# Side-chain replacements in a minibinder against a SufBD core domain protein

The starting design was an 89-residue helical minibinder that sat with its long first helix across strands and helices of the target, a SUF system FeS cluster assembly SufBD core domain-containing protein from Candidatus Gottesmanbacteria.

Target: MNDMIKKYRKTVNQTRTIVEDIHAGEFEYEYVIREAVHLTLVLISIHTSRALVTIRVRLKARGASANIIGIFFGSNASSMKLHTLQQHEAPQTTSNLLVKSVLADEATCIYDGGIRVEVAAQKTDAYQRNENLILSPKAHAETKPSLEILANDVRCTHGATVGPISGDQLWYLATRGIGVAHGRRLIVEGFLGSALARVDDVGVRNAVWKRVARAV

Starting design: MRSEDDEYLRRRDFEHYLDNFDQFQFIMRRLAREYGKDDPERRKKVKKDLKLFMEFVQLFREAYDRNPGKITRSSFRSFWRRFLRAARV

Predicted starting complex, target first:
Amino acid sequence: MNDMIKKYRKTVNQTRTIVEDIHAGEFEYEYVIREAVHLTLVLISIHTSRALVTIRVRLKARGASANIIGIFFGSNASSMKLHTLQQHEAPQTTSNLLVKSVLADEATCIYDGGIRVEVAAQKTDAYQRNENLILSPKAHAETKPSLEILANDVRCTHGATVGPISGDQLWYLATRGIGVAHGRRLIVEGFLGSALARVDDVGVRNAVWKRVARAV
Amino acid sequence: MRSEDDEYLRRRDFEHYLDNFDQFQFIMRRLAREYGKDDPERRKKVKKDLKLFMEFVQLFREAYDRNPGKITRSSFRSFWRRFLRAARV
């Protein structure tokens, strides 16, 4: 029973990395960056039955920056609905988001990716990318950008992909003696693992990788 | 479309192509280390492939540095296909 919303708010006053494990339920996270510092936010949801998650990152100080990395792996009939908002409230702020999902069996992921740039947030650089790897014909991903750009001197764009495992990669692996099932696992590992290259803290990167590798 | 906007979009596309290269490098390193421990011949071939792939990536980076406007989805696919062809056998 997931009828309680858990709400979390954190003020970011120094450069740091935060890892949030997304469990079954409904959650709202807000991160407010009030200094010219950098937040690295890592979101992980692996084989979670049902999650409804809202993530808001507010860049309130000139020169603040954020890097948001989401790693999701859904199986069985798992369901993820994720709403993120990169909210630029001060000038010369930067945010980057990369959300990768792997969807097996009948798993679903609905991603609503928002970027809001307030009037005062001139010289904003905001980037959002969502990549979805579909392992089963019954798995489903939906992705929708929501852009509200109120300042005029900004750089902002988004992109999304939804697609199956690359046949070329499977072919290469086959020529090196790796069967299809094993090759699919390797490709999933590469897909999710490459997102971790954006996490500068080596200890965090290694800890998250162990969880990803165990689940694949 | 403004020249500055075009340059920004090209840079983001280029970074995306590099991310795709990183995915494949990760696969090859895993294959050489984890899944190739008991197969020295596979490990040797994969290490050779990885070295070749990194050379192709370096050429791709140099091409971008010389002329970002020439680096497109088509050129990315061409680099990828050339690598696969060169790694055959």

Below, residues numbered up to 89 belong to the binder and higher numbers to the target. Early in helix 1, Y8, R12 and H16 met the strands around D125, Y127 and R129. Further along, Q23, F26 and I27 lay against the target helix spanning L186 to S194. Helices 2 and 3 reached W171, Y172 and R176.

All structures and binding changes were computed from predicted interfaces, and none was measured. Each variant was compared with the reference, the best design up to that point.

## 1. Positions 4, 16, 19 and 24

In the presence of E4→M, H16→W, D19→W and F24→L, predicted binding appeared greatly diminished. Salt bridges from E4 to R155 and D19 to R198 disappeared, as did the hydrogen bonds from H16 to R129 and E131. Both tryptophans found contacts near T161, but these apparently could not make up for the lost polar pairings.

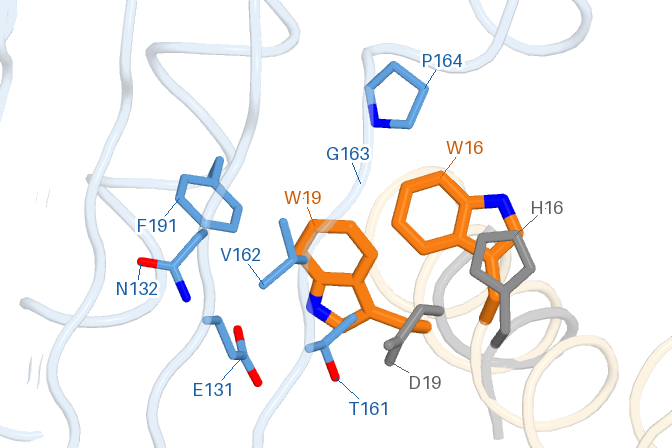
D19→W and H16→W near target E131, T161 and F191, with the old binder overlaid on the new pose, old side chains gray, new ones orange and target residues blue. These views use one predicted model apiece and draw its polar contacts as dashes; only those that persist from model to model count as bonds in the text.

## 2. Positions 12, 16 and 45

R12→H, H16→Y and K45→R against the reference gave a predicted tie. H12 lacked the arginine's salt bridge to D125 but made a backbone hydrogen bond to R129. Y16 rested against R129, E131 and T161, and R45 against R176, perhaps offsetting the polar losses. The starting design remained the reference.

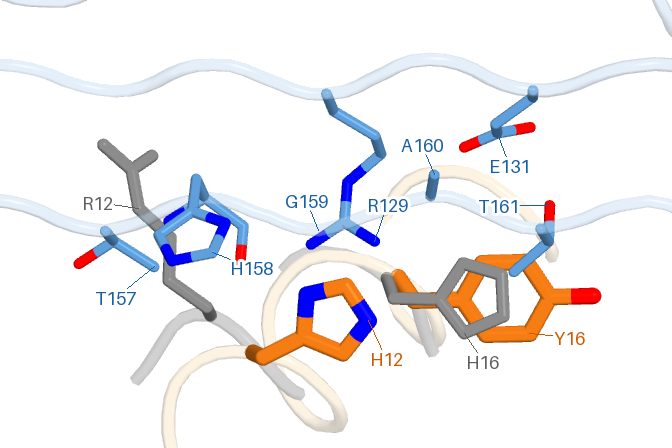
R12→H and H16→Y near target R129, E131 and G159, with the old binder overlaid on the new pose.

## 3. Positions 8, 19, 42 and 49

The variant with Y8→I, D19→W, R42→Y and D49→W was expected to bind much less strongly. It could not be placed reliably, so its contacts were unknown. The original residues had all made hydrogen bonds or salt bridges, including those from D49 to Y172 and R176, which bulky neutral side chains would be unlikely to reproduce.

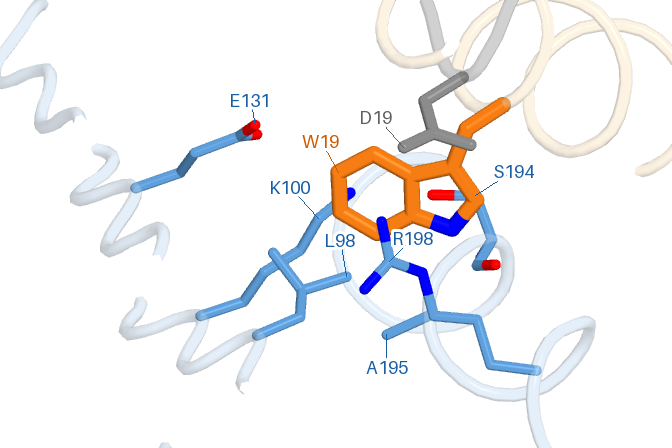
D19→W near target K100, S194 and R198, with the variant overlaid on the earlier pose.

## 4. Positions 28, 49 and 88

M28→L, D49→E and R88→T were together strongly unfavorable for predicted binding. L28 still touched Y172. The longer E49 kept the hydrogen bond to Y172 and salt bridge to R176 but no longer nestled against the tyrosine. Farther away, E4 lost its salt bridge and Y8 its hold on D125. These changes did not clearly explain so large a decline.

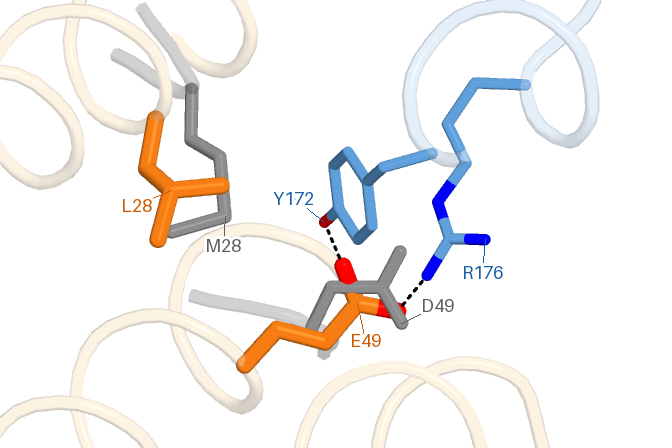
D49→E and M28→L beside target Y172 and R176.

## 5. Positions 8, 24, 30 and 35

Y8→D, F24→H, R30→F and Y35→N sharply weakened modelled binding, and no dependable placement emerged. Plausible costs included an acid near D125, a more polar ring against Y172 and removal of the salt bridge from R30 to E189.

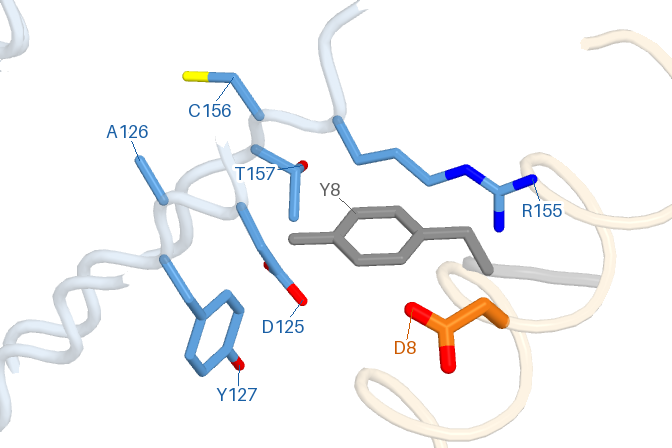
Y8→D near target D125, R155 and T157, with the variant overlaid on the earlier pose.

## 6. Positions 9, 12 and 30

With L9→V, R12→K and R30→E, computed binding appeared diminished. The shorter V9 lost T157, and K12 touched that residue instead of bonding to N96 and D125. Reversing the charge at position 30 removed the salt bridge to E189, while E34 now lay near that acid and probably repelled it.

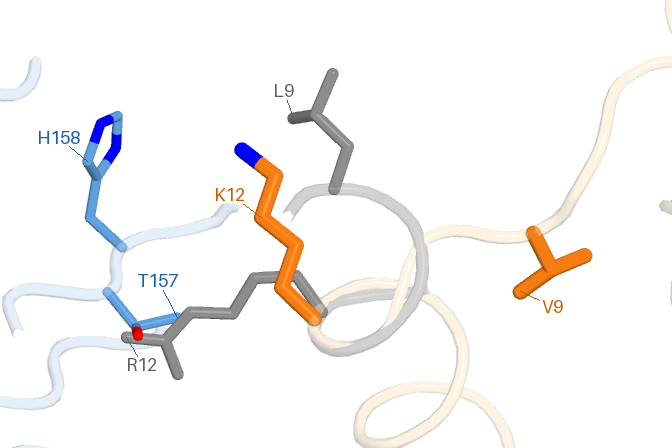
R12→K and L9→V near target T157 and H158, with the old binder overlaid on the new pose.

## 7. Positions 5, 12, 30 and 35

For D5→Q, R12→H, R30→K and Y35→F against the reference, the predicted advantage went to the variant. K30 preserved the salt bridge to E189 and also lay along L186, while F35 exchanged H182 for the nonpolar I178. Q5 grazed the strand around R155, and H12 retained Y127 but gave up N96 and D125. Better nonpolar packing may have outweighed those losses. All four replacements were carried into the new reference.

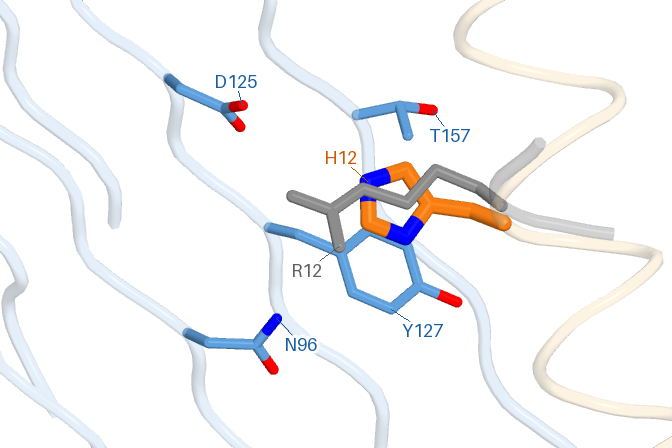
R12→H beside target N96, D125 and Y127.

## 8. Positions 4, 16 and 84

The variant with E4→D, H16→M and L84→A probably bound less strongly, according to the model. The shorter D4 no longer reached R155, and M16 touched R129 without histidine's hydrogen bonds. A84 kept W171 but lost D168 and Y172, suggesting that alanine was too small there.

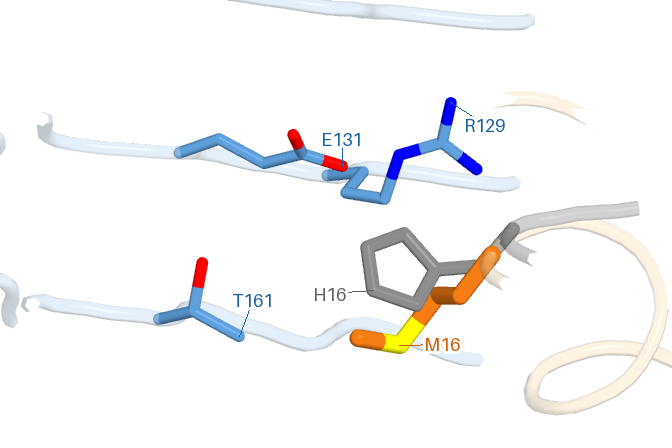
H16→M beside target R129 and E131.

## 9. Positions 4, 8 and 12

E4→Q, Y8→M and H12→S had essentially no effect on predicted binding, and the reference was retained. Q4 left R155, while M8 and S12 only brushed the strands. New contacts from E15 to Y127, F26 to G193 and W80 to D168 may have compensated.

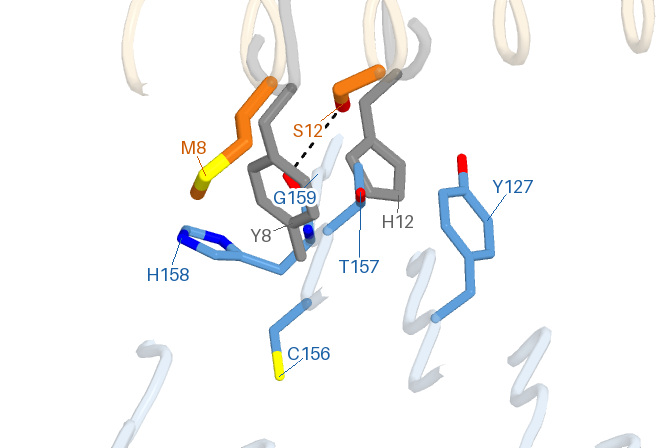
Y8→M and H12→S near target Y127, C156 and T157, with the old binder overlaid on the new pose.

## 10. Positions 16, 26, 45 and 49

H16→R, F26→W, K45→Y and D49→E greatly weakened predicted binding and left the binder's position uncertain. Arginine may have been repelled by R129, and tryptophan may have crowded the helix surface at G190, but neither effect could be isolated.

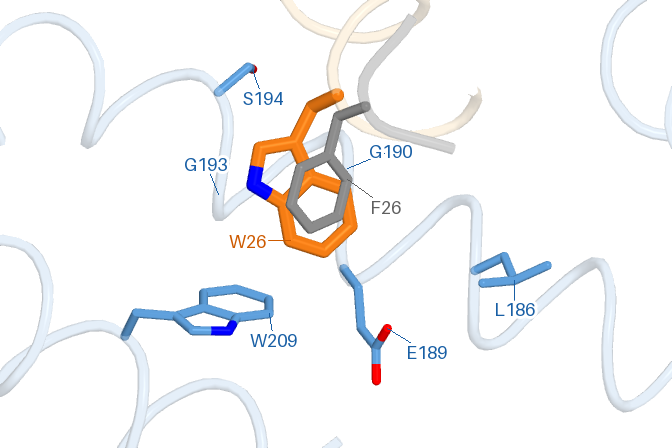
F26→W near target E189, G190 and W209.

## 11. Positions 23, 42 and 84

In the presence of Q23→L, R42→F and L84→V, modelled binding appeared markedly diminished. L23 kept G190 and F191 but lost S194, V84 lost D168, and the distant Y8 lost its hydrogen bonds. F42 settled against R176, and other aromatic residues gained contacts. The size of the decline was not evident from these exchanges.

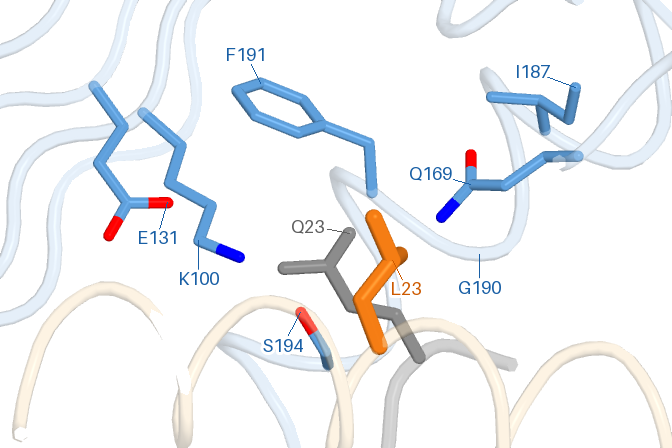
Q23→L beside target G190, F191 and S194.

## 12. Positions 9, 26 and 87

Comparing L9→E, F26→I and A87→V with the reference gave a predicted advantage to the variant. I26 left E189 and W209 to cover G190, G193 and S194, where the glycines probably allowed a compact side chain to approach closely. V87 added contact with Y172 while keeping its backbone hydrogen bond to R176. E9 retained T157, and W80 gained a hydrogen bond to D168. This variant became the reference, with all three replacements.

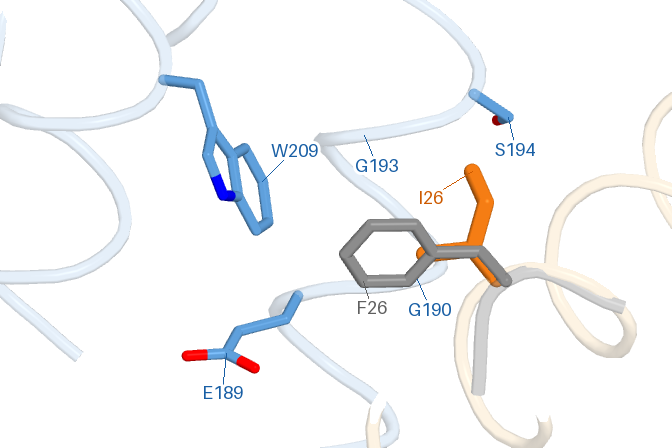
F26→I beside target G190, G193 and S194.

## 13. Positions 19, 23, 26 and 27

The variant with D19→S, Q23→L, I26→L and I27→M was expected to bind far less strongly. S19 lost the salt bridge to K100 and hydrogen bond to S194 that D19 had made in the reference. L23 kept its neighbors, but L26 made no lasting contact and M27 lost I187. Side-chain shape thus seemed to matter along this helix, beyond hydrophobicity alone.

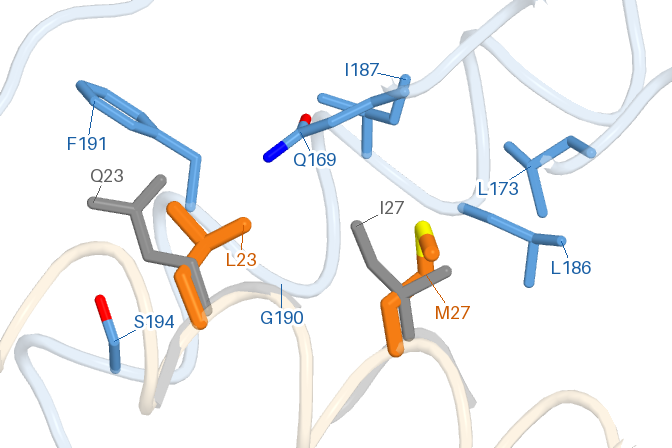
I27→M and Q23→L near target L186, I187 and F191.

## 14. Positions 19, 26, 84 and 88

D19→K, I26→P, L84→F and R88→K were highly unfavorable for computed binding, and the complex could not be modelled with confidence. Lysine would put a positive charge near K100, and proline, lacking a backbone amide hydrogen, could have disrupted helix 1.

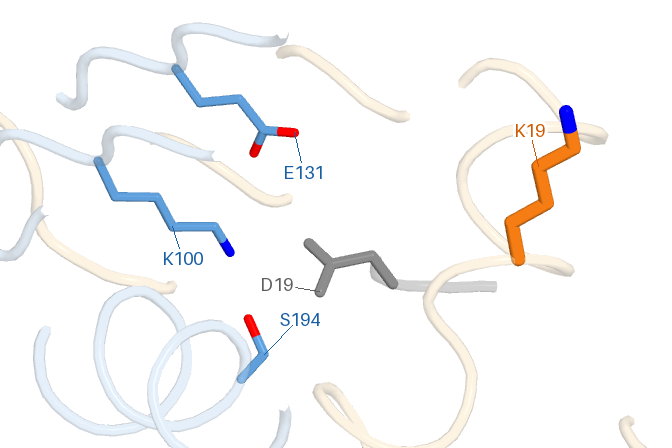
D19→K near target K100, E131 and S194, with the variant overlaid on the earlier pose.

## 15. Positions 16, 34, 49 and 81

H16→Y, E34→N, D49→M and R81→M severely weakened predicted binding, again without a reliable placement. Methionine could not reproduce the polar bonds from D49 to Y172 and R176, and N34 may have been too short to reach H182 as E34 had. Y16 had been tolerated in variant 2, making it a less likely cause.

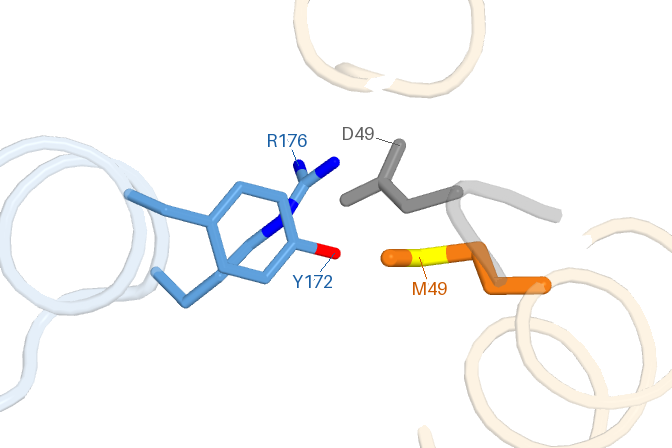
D49→M beside target Y172 and R176.

## 16. Positions 8, 28 and 81

With Y8→F, M28→L and R81→Y, predicted binding appeared unaffected, so the reference stood. F8 covered the same strand surface without tyrosine's hydrogen bonds, which suggested that they were dispensable. L28 retained Y172, and Y81 remained peripheral. The tolerance of L28 pointed to D49→E or R88→T as the likelier problem in variant 4.

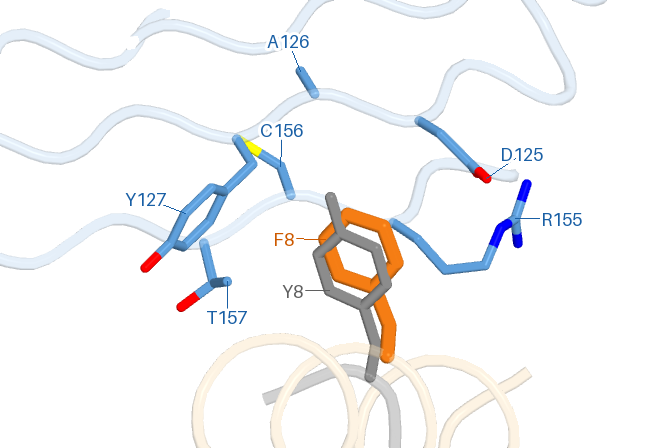
Y8→F beside target D125, A126 and R155.

## The final design and the target's preferences

Variant 12 was the best overall, combining D5→Q, L9→E, R12→H, F26→I, R30→K, Y35→F and A87→V. Its interface was modelled with confidence, and its predicted binding was far better than that of the starting design.

Final design: MRSEQDEYERRHDFEHYLDNFDQFQIIMRKLAREFGKDDPERRKKVKKDLKLFMEFVQLFREAYDRNPGKITRSSFRSFWRRFLRAVRV

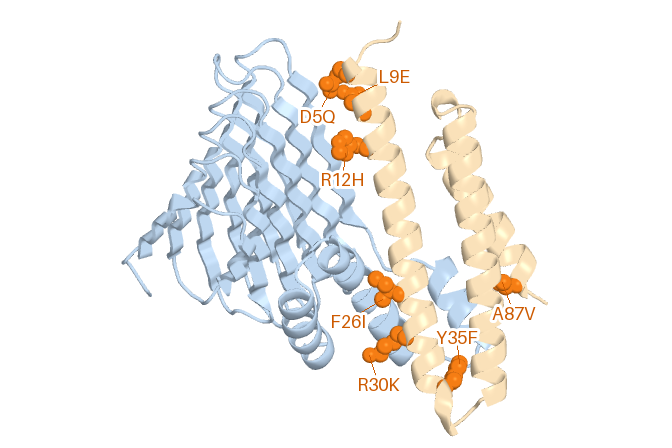
The whole final complex, with the target pale blue, the binder pale orange and side chains that differ from the start shown as orange spheres.

Because replacements always came in groups, preferences at single positions remained inferences. Against the target's helices, the predictions favored close nonpolar packing: isoleucine at binder positions 26 and 27 over the surface from L186 to S194, L31 and F35 against I178, and F24, L84 and V87 around W171 and Y172. They also favored complementary charges, with D19 facing K100, K30 facing E189 and D49 bonded to Y172 and R176. On the strands, H16 suited R129 and E131, although tyrosine was tolerated once, while positions 8 and 12 were more permissive.

Every variant that replaced D19, Q23, D49 or L84 was predicted to bind less well, even when the replacement was as conservative as D49→E. The predictions therefore favored keeping these residues and avoiding charge reversal at positions 19 and 30, proline within helix 1, and bulky hydrophobic side chains in place of the aspartates.